Designing a Minibinder for a Flavin Mononucleotide-Binding Protein

We begin with a histidine, whose ring can both form hydrogen bonds and pack against a neighbor. It sat on a helix of our target, a flavin mononucleotide-binding protein from Flavobacteriaceae, facing a 93-residue minibinder. Every structure and outcome here was computed, and each effect came from comparing predicted interfaces, with nothing measured.

The target sequence was: MRRNLEEKEGIELLKNNYVGYLAYVLGSTPYIVPITYYYDSDTHTITSYSSIGHKLDAMRKNPSVVLGVNKIDSVSNWQSIQVHGTFEELEGIDAKHMLHEFSEGVKSILSRTKGNDAKFISEFSAKIESEAPPVVFRIKIGDIVGKLREH

The starting binder was: QSLEEEDELHFSPKDAKDVKRAIKILKNGEDDDDELRELAESLKKSNNRMARDIGEIVEIFLERKKNNPDEEENRFLALFVARFLTFAYKLMQ

Structure prediction before any mutation:
């Protein structure tokens, strides 16, 4: 059975995942890359970080973004959402405060016992890059839409 | 809460050194769990909140690794932790 996800179900998917695909636009060209994120249910915001580079430059020019989050167990059992939102760059003490909140997400990931989620998350973290300090950013959530299939 | 104190904004030289060493162990796949545990214990006693958070993260990783026979998974989790520590290290400089 396939259906649209209710907002509550989409939020639950956000809360229980830490990797998504961030879509952004530079000029007329769309781009999509995996990111690690943390959803803060108290503020209803998504926090992530980026190295200086193409993605950050693009989002500074056009802050409209989409975060895709999936949980795929099989072809007949999956959930998928798109979070339409707005990029906001955090600076100074606000960025450092959000880093602590993000660390709670990291502790949660490590405390869970699911093997396939660990492989998925660690694949994206293997690409450690930048010489420059990273930038902490927020996605202000505008709309969450999604679909679910279950046997 | 003294969120704007200098201890909250930057790592001390000792904390920075400990975090950097932990990153190296995790990234290189070094089998230095005893040293990593000592670093975690030291960081958990820091006056800096992020240093304490890092110490807790490293401790949680080590406990999970201890109970997990999947060496490939442990390697990927080590790299995941190293990425976060690198991010925090650079931000807290």
């Amino acid at each position: 059975m396939r259906r649209n996800l209710e907002e509550k179900e989409g939020i639950e998917l956000l809360k229980n995942n830490y990797v998504g695909y961030l879509a952004y636009v530079l000029g007329s060209t769309p781009y999509i890359v995996p990111i690690t994120y943390y959803y803060d249910s108290d503020t209803h915001t998504i926090t992530s970080y980026s190295s200086i580079g193409h993605k950050l430059d693009a989002m500074r020019k056009n802050p409209s973004v989409v975060l895709g989050v999936n949980k795929i167990d099989s072809v007949s059992n999956w959930q998928s959402i798109q979070v339409h939102g707005t990029f906001e760059e955090l600076e100074g003490i606000d960025a450092k405060h959000m880093l602590h909140e993000f660390s709670e997400g990291v502790k949660s990931i490590l405390s869970r016992t699911k093997g396939n989620d660990a492989k998925f998350i660690s694949e994206f973290s293997a690409k450690i890059e930048s010489e420059a300090p990273p930038v902490v950013f927020r996605i202000k959530i505008g709309d969450i839409v999604g679909k679910l299939r279950e046997h | 809460q003294s969120l704007e104190e200098e201890d909250e904004l930057h790592f001390s030289p000792k904390d920075a050194k400990d975090v950097k060493r932990a990153i190296k162990i995790l990234k290189n796949g070094e089998d230095d769990d005893d040293e990593l545990r000592e670093l975690a214990e030291s960081l958990k006693k820091s006056n800096n909140r992020m240093a304490r958070d890092i110490g807790e993260i490293v401790e949680i990783f080590l406990e999970r690794k201890k109970n997990n026979p999947d060496e490939e998974e442990n390697r990927f989790l080590a790299l995941f932790v190293a990425r976060f520590l690198t991010f925090a290290y650079k931000l807290m400089q």

That histidine was H100. The binder laid its third and fourth helices against the target's helix around it and the neighboring surface, and an early binder loop reached the target's I93 and K96. Each round mutated the incumbent, meaning the best design so far. Mutated residues always belong to the binder, and the residues they touch belong to the target.

Round 1. We started with D53->E/R64->N/F80->N. In the third helix, D53 hydrogen bonded to H100 and S103 and formed a salt bridge with K107, while R64 bonded to the backbone of L110. In the fourth, F80 packed against V106, I109, I121 and S122. With these mutations in place, predicted binding was weaker than for the incumbent. The complex could not be modelled with confidence, so there were no new contacts to read. A small polar amide seems a poor replacement for a ring among greasy side chains, but any of the three mutations could have contributed.

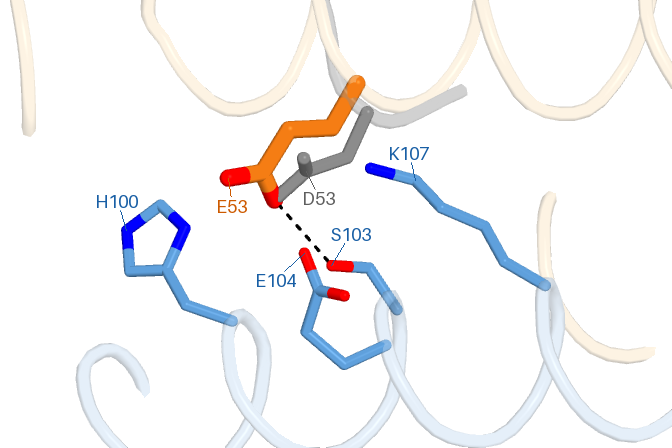
The binder's D53->E beside the target's H100, S103, E104 and K107, with the old side chain in gray, the new one in orange and target residues in blue. In every panel, a dashed line is a polar contact in that particular model; the text counts only contacts that most of the models share.

Round 2. Next came I60->S/F80->I/R83->Y. I60 lay against K107 and L110, F80 occupied its hydrophobic patch, and R83 only grazed S125 and I128. With the incumbent as the baseline, the trio lowered predicted affinity. Again no reliable arrangement emerged. Shrinking the side chains at 60 and 80 may have removed too much nonpolar surface, though the tyrosine's part is unknown.

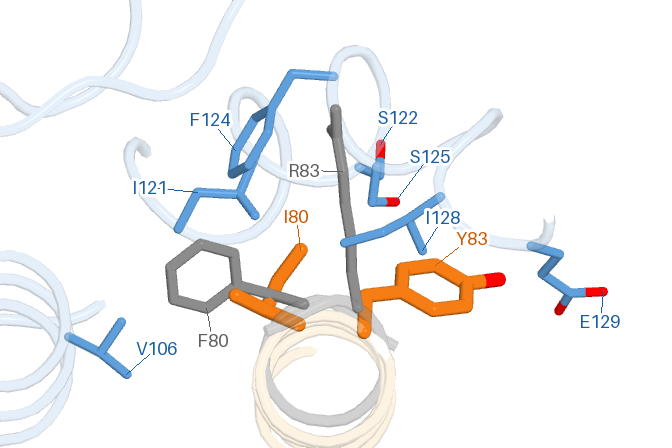
The binder's F80->I/R83->Y near the target's V106, I121, S122, S125 and I128.

Round 3. F76->L changed a fourth-helix ring that rested on S122. In the prediction, it left the binder holding the target about as tightly. The leucine packed on K119 and S122 and made a backbone hydrogen bond to S122, while the binder's F80 lost touch with that serine. Apparently this spot did not require an aromatic ring. We kept the starting design.

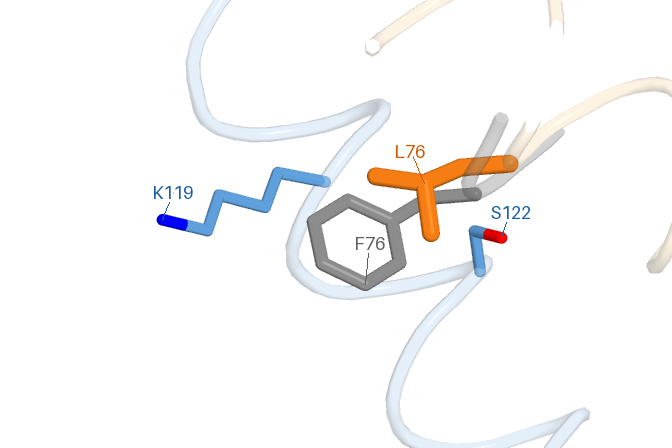
The binder's F76->L beside the target's K119 and S122.

Round 4. In L9->P/F87->R, the loop residue L9 had packed on I93 and K96, with a backbone hydrogen bond to K96. F87, in the fourth helix, had covered Y49, L99, P134 and V136. With the pair in place, modelled binding was weaker. The proline only brushed K96. The arginine bonded to the backbone of S130 and stayed on P134, but left Y49, L99 and V136. Both the loosened loop and a charge ill suited to that nonpolar patch were plausible causes.

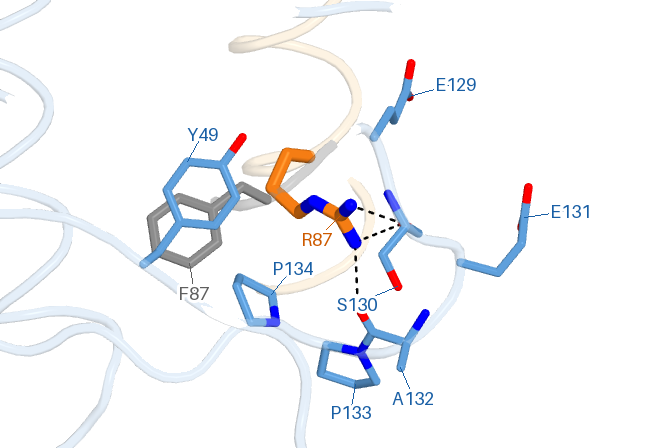
The binder's F87->R with the target's Y49, S130 and P134.

Round 5. L79->Y/R83->P/K90->D altered three fourth-helix positions. L79 had no lasting contact, R83 skimmed S125 and I128, and K90 bonded to the backbone of S130 and packed on P134. Against the incumbent, predicted affinity stayed near baseline. The tyrosine grazed S122, the proline packed on S125 and E129, and the aspartate made no stable contact. These positions seemed peripheral, although gains and losses could have cancelled. The incumbent stood.

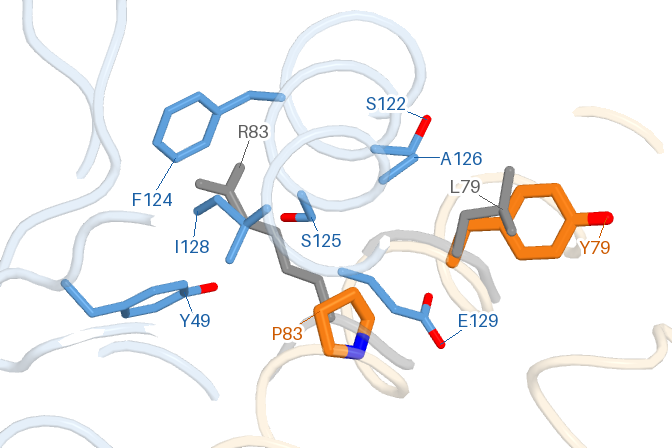
The binder's L79->Y/R83->P near the target's S122, S125 and E129.

Round 6. K27->R/K90->W paired a first-helix lysine that had no regular partner with the lysine touching S130 and P134. The binder was expected to hold on about as tightly as before. The arginine formed a salt bridge with E129, and the tryptophan lay along E131, A132 and P133. Contacts with this target loop may have been too exposed to add much, and neither mutation was kept.

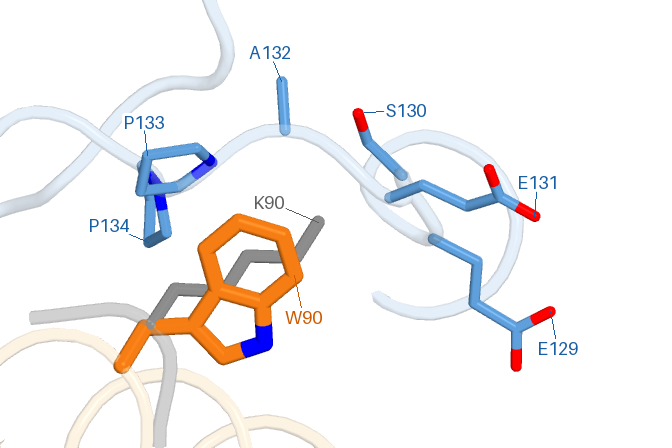
The binder's K90->W along the target's loop from E129 to P134.

Round 7. D53->E returned alone, lengthening the acid that engaged H100, S103 and K107. With it in place, computed binding was about the same, so the incumbent stayed. The glutamate kept the hydrogen bonds to H100 and S103, remained near the like charge of E104, and lost the salt bridge. Either acid seemed to serve, which pointed to the mutations at 64 and 80 as the likelier trouble in round 1.

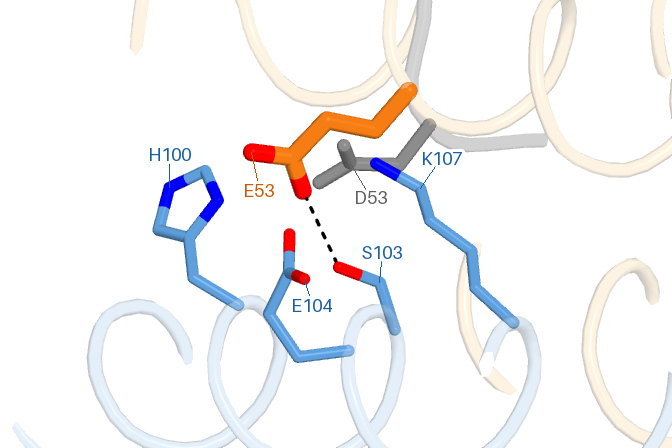
The binder's D53->E among the target's H100, S103, E104 and K107.

Round 8. E73->G/F87->M changed the fourth helix near both ends, where E73 packed on A118 and F87 on Y49, L99, P134 and V136. Relative to the incumbent, the pair raised predicted affinity. The glycine hardly reached A118, while the methionine retained all of the ring's partners. Elsewhere, the binder's F61 met L110, and its R83 reached K127 and the backbone of S122. A flexible, nonpolar methionine may have let the helix settle better, though neither mutation was tested alone. Both went into the new incumbent.

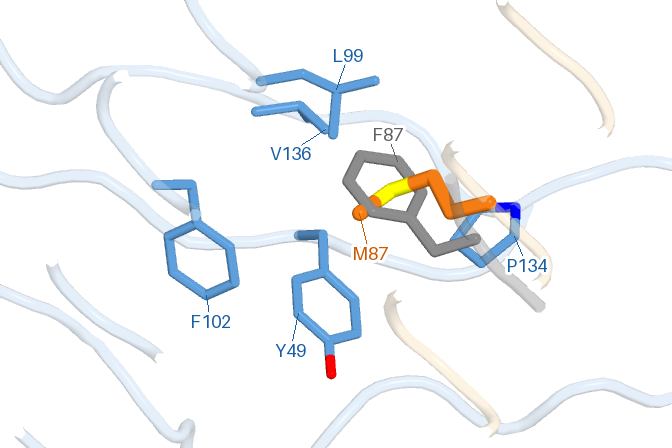
The binder's F87->M against the target's Y49, L99, F102, P134 and V136.

Round 9. Then came R49->E/F80->L. The binder's R49 packed on H100, and F80 now spanned V106, I109, I121, S122 and S125. These mutations were predicted to leave the binder gripping far less tightly. The glutamate still touched H100, but the leucine held only I109 and I121. It probably underfilled the space the ring had occupied. The charge reversal at 49 could also have hurt, particularly with the target's E104 on the same helix as H100.

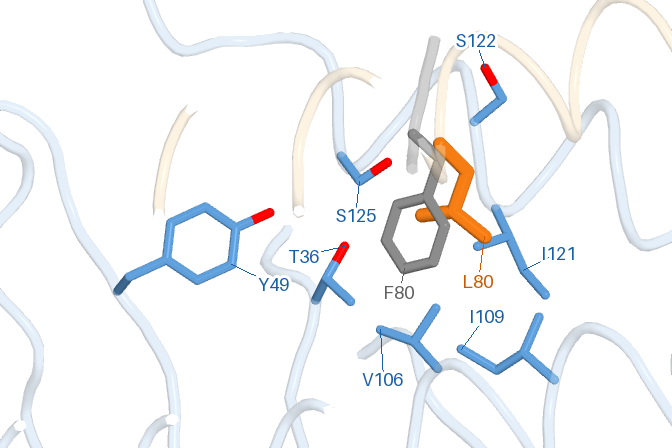
The binder's F80->L with the target's V106, I109, I121, S122 and S125.

Round 10. M50->F replaced a third-helix methionine lying on L99 and H100. With it in place, predicted binding was stronger. The phenylalanine touched the same residues, while the binder's M87 gained F102 in place of V136 and its A88 reached L99. A broad, rigid ring likely fitted this surface more snugly and helped seat its neighbors. This single mutation was carried forward.

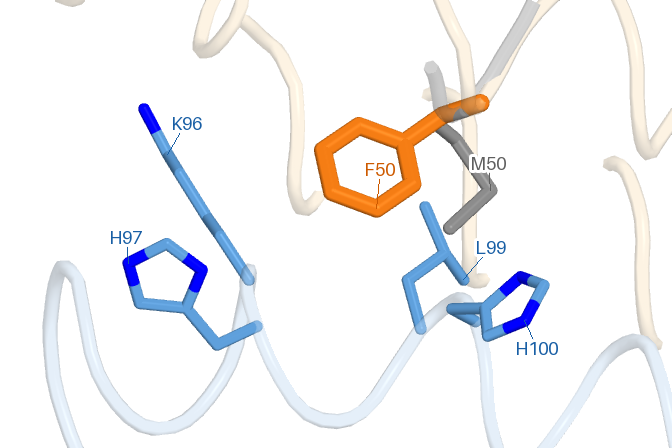
The binder's M50->F beside the target's K96, H97, L99 and H100.

Round 11. G73->E/L77->P acted near the start of the fourth helix. G73 had no persistent contact, and L77 packed on L110 and A118. Compared with the incumbent, the pair lowered modelled affinity. The glutamate touched G115, but the proline only skimmed L110, G115 and N116. The binder's F61 also lost L110, and its E72 lost a salt bridge to K119. Proline was the likelier cause, since it removed leucine's packing and tends to distort helices.

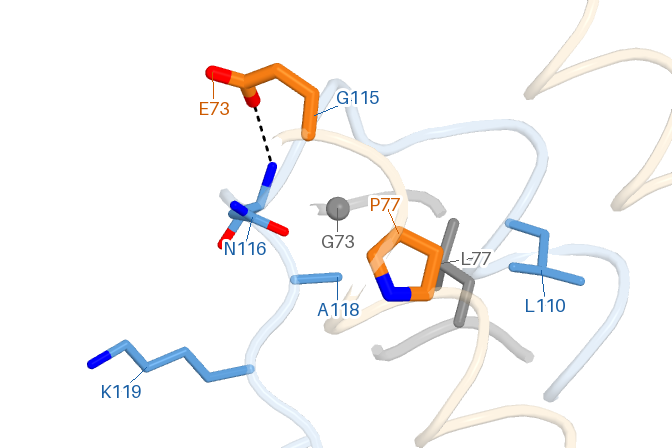
The binder's G73->E/L77->P near the target's L110, G115, N116, A118 and K119.

Round 12. I57->V/I60->V/G73->E trimmed two third-helix isoleucines and again replaced the unengaged glycine. I57 had packed on S103, V106 and K107, and I60 on K107 and L110. By the prediction, the binder now held the target more tightly. The valines kept the same partners, and the glutamate hydrogen bonded to the backbone of G115. The binder's F50 shifted from H100 to H97, and its D53 lost the K107 salt bridge. Smaller nonpolar side chains may have let the helices approach more closely, and glutamate favors a helix more than glycine does, but we could not divide the credit. All three entered the incumbent.

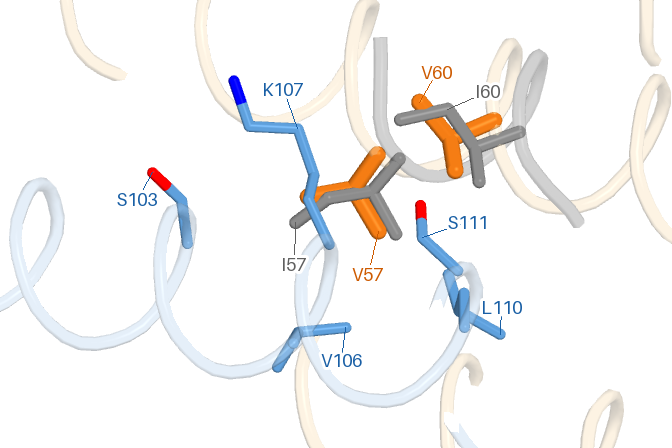
The binder's I57->V/I60->V facing the target's S103, V106, K107 and L110.

Round 13. In F50->Q/E73->D, the ring had rested on H97 and L99, and the glutamate had bonded to G115. With these mutations, computed binding was weaker. The glutamine kept L99 and bonded to the backbone of K96 but lost H97, while the shorter aspartate touched G115 without a hydrogen bond. Less nonpolar cover at 50, less reach at 73, or both could explain the decline.

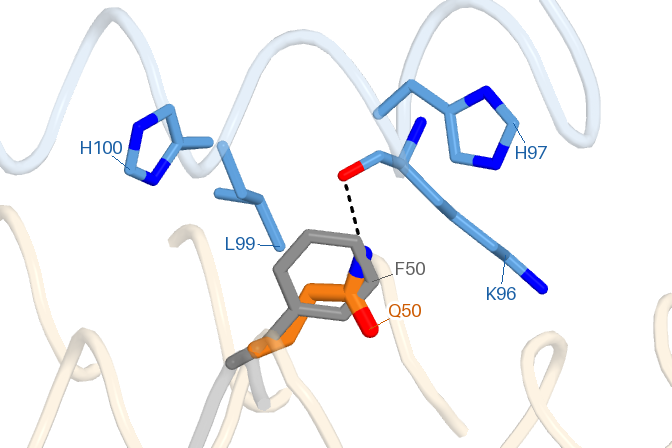
The binder's F50->Q beside the target's K96, H97, L99 and H100.

Round 14. F84->W enlarged a fourth-helix ring that packed on F102, S103 and V106. Predicted affinity remained at the incumbent's baseline. The tryptophan kept those partners and added the target's Y49. There appeared to be room for a larger aromatic but little reward, so phenylalanine stayed.

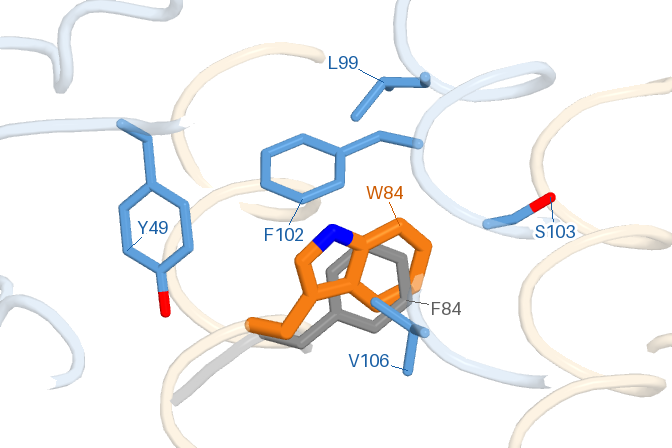
The binder's F84->W among the target's Y49, F102, S103 and V106.

Round 15. R83->N shortened an arginine that bonded to S125 and the backbone of S122 and lay against the similarly charged K127. The binder was expected to hold the target just as tightly. The asparagine lost those bonds but still packed on K127. Relief from charge repulsion may have offset the loss, or the bonds may have been worth little. We retained the arginine.

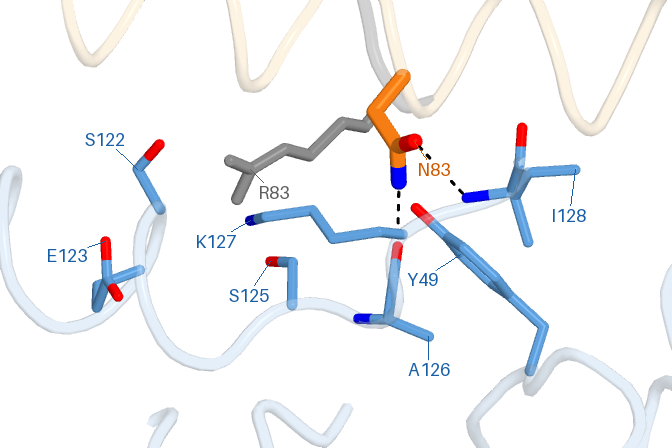
The binder's R83->N near the target's S122, S125 and K127.

Round 16. In F61->W/A88->L/K90->Q, F61 had touched L110, A88 had touched L99, and K90 had packed on I128 and bonded to the backbone of S130. With all three in place, predicted binding was far weaker. The tryptophan and leucine kept their predecessors' partners, and the glutamine kept the S130 bond while moving to P133. The binder's L91 lost A95 and K96, and its R83 lost the bond to S125. These contacts did not fully explain so large a drop. Since position 90 had tolerated other mutations, crowding at 61 or 88 was the likelier explanation.

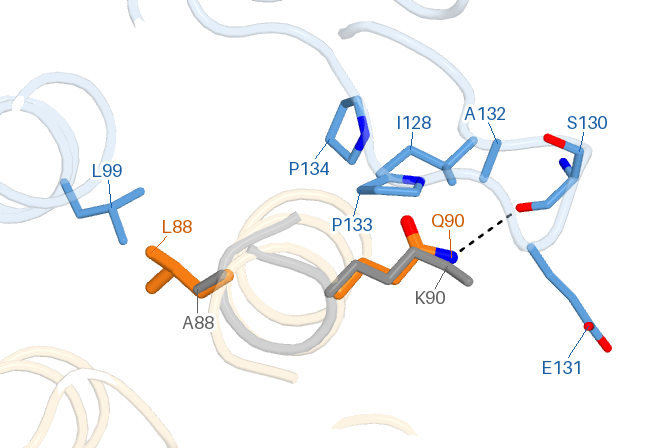
The binder's A88->L/K90->Q with the target's L99, I128, S130 and P133.

The best design overall came from round 12. It carried M50->F/I57->V/I60->V/F87->M, with position 73 back at its original glutamate. Its interface was modelled confidently, and its predicted binding was far stronger than at the start.

The final sequence was: QSLEEEDELHFSPKDAKDVKRAIKILKNGEDDDDELRELAESLKKSNNRFARDIGEVVEVFLERKKNNPDEEENRFLALFVARFLTMAYKLMQ

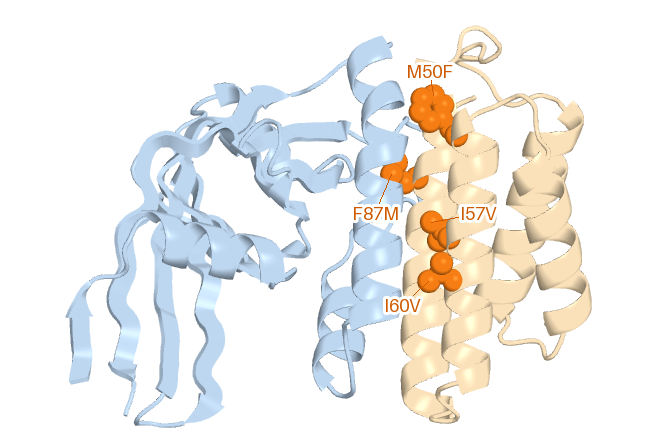
The whole final complex, with the target in pale blue, the binder in pale orange and side chains that differ from the start as orange spheres.

So what did this target want? The predictions favored well-fitted nonpolar cover over its L99, F102, V106, I109, L110 and I121. On the binder, that meant phenylalanine at 50 and 80, an aromatic at 84, and leucine at 77. The best design also had methionine at 87 and valines at 57 and 60, although those arrived in combinations. Around this core, it kept L9 against I93 and K96, an acid at 53 for H100, and R64 and E73 bonding to target backbone. Positions 76, 83 and 90 tolerated varied side chains, and extra contacts at the rim brought no evident gain.

The predictions disfavored designs with a smaller residue at 80, a polar or charged one at 50, 60 or 87, proline at 9 or 77, or added bulk at 61 and 88. Each warning came from combined mutations, so it remains an inference about the individual position.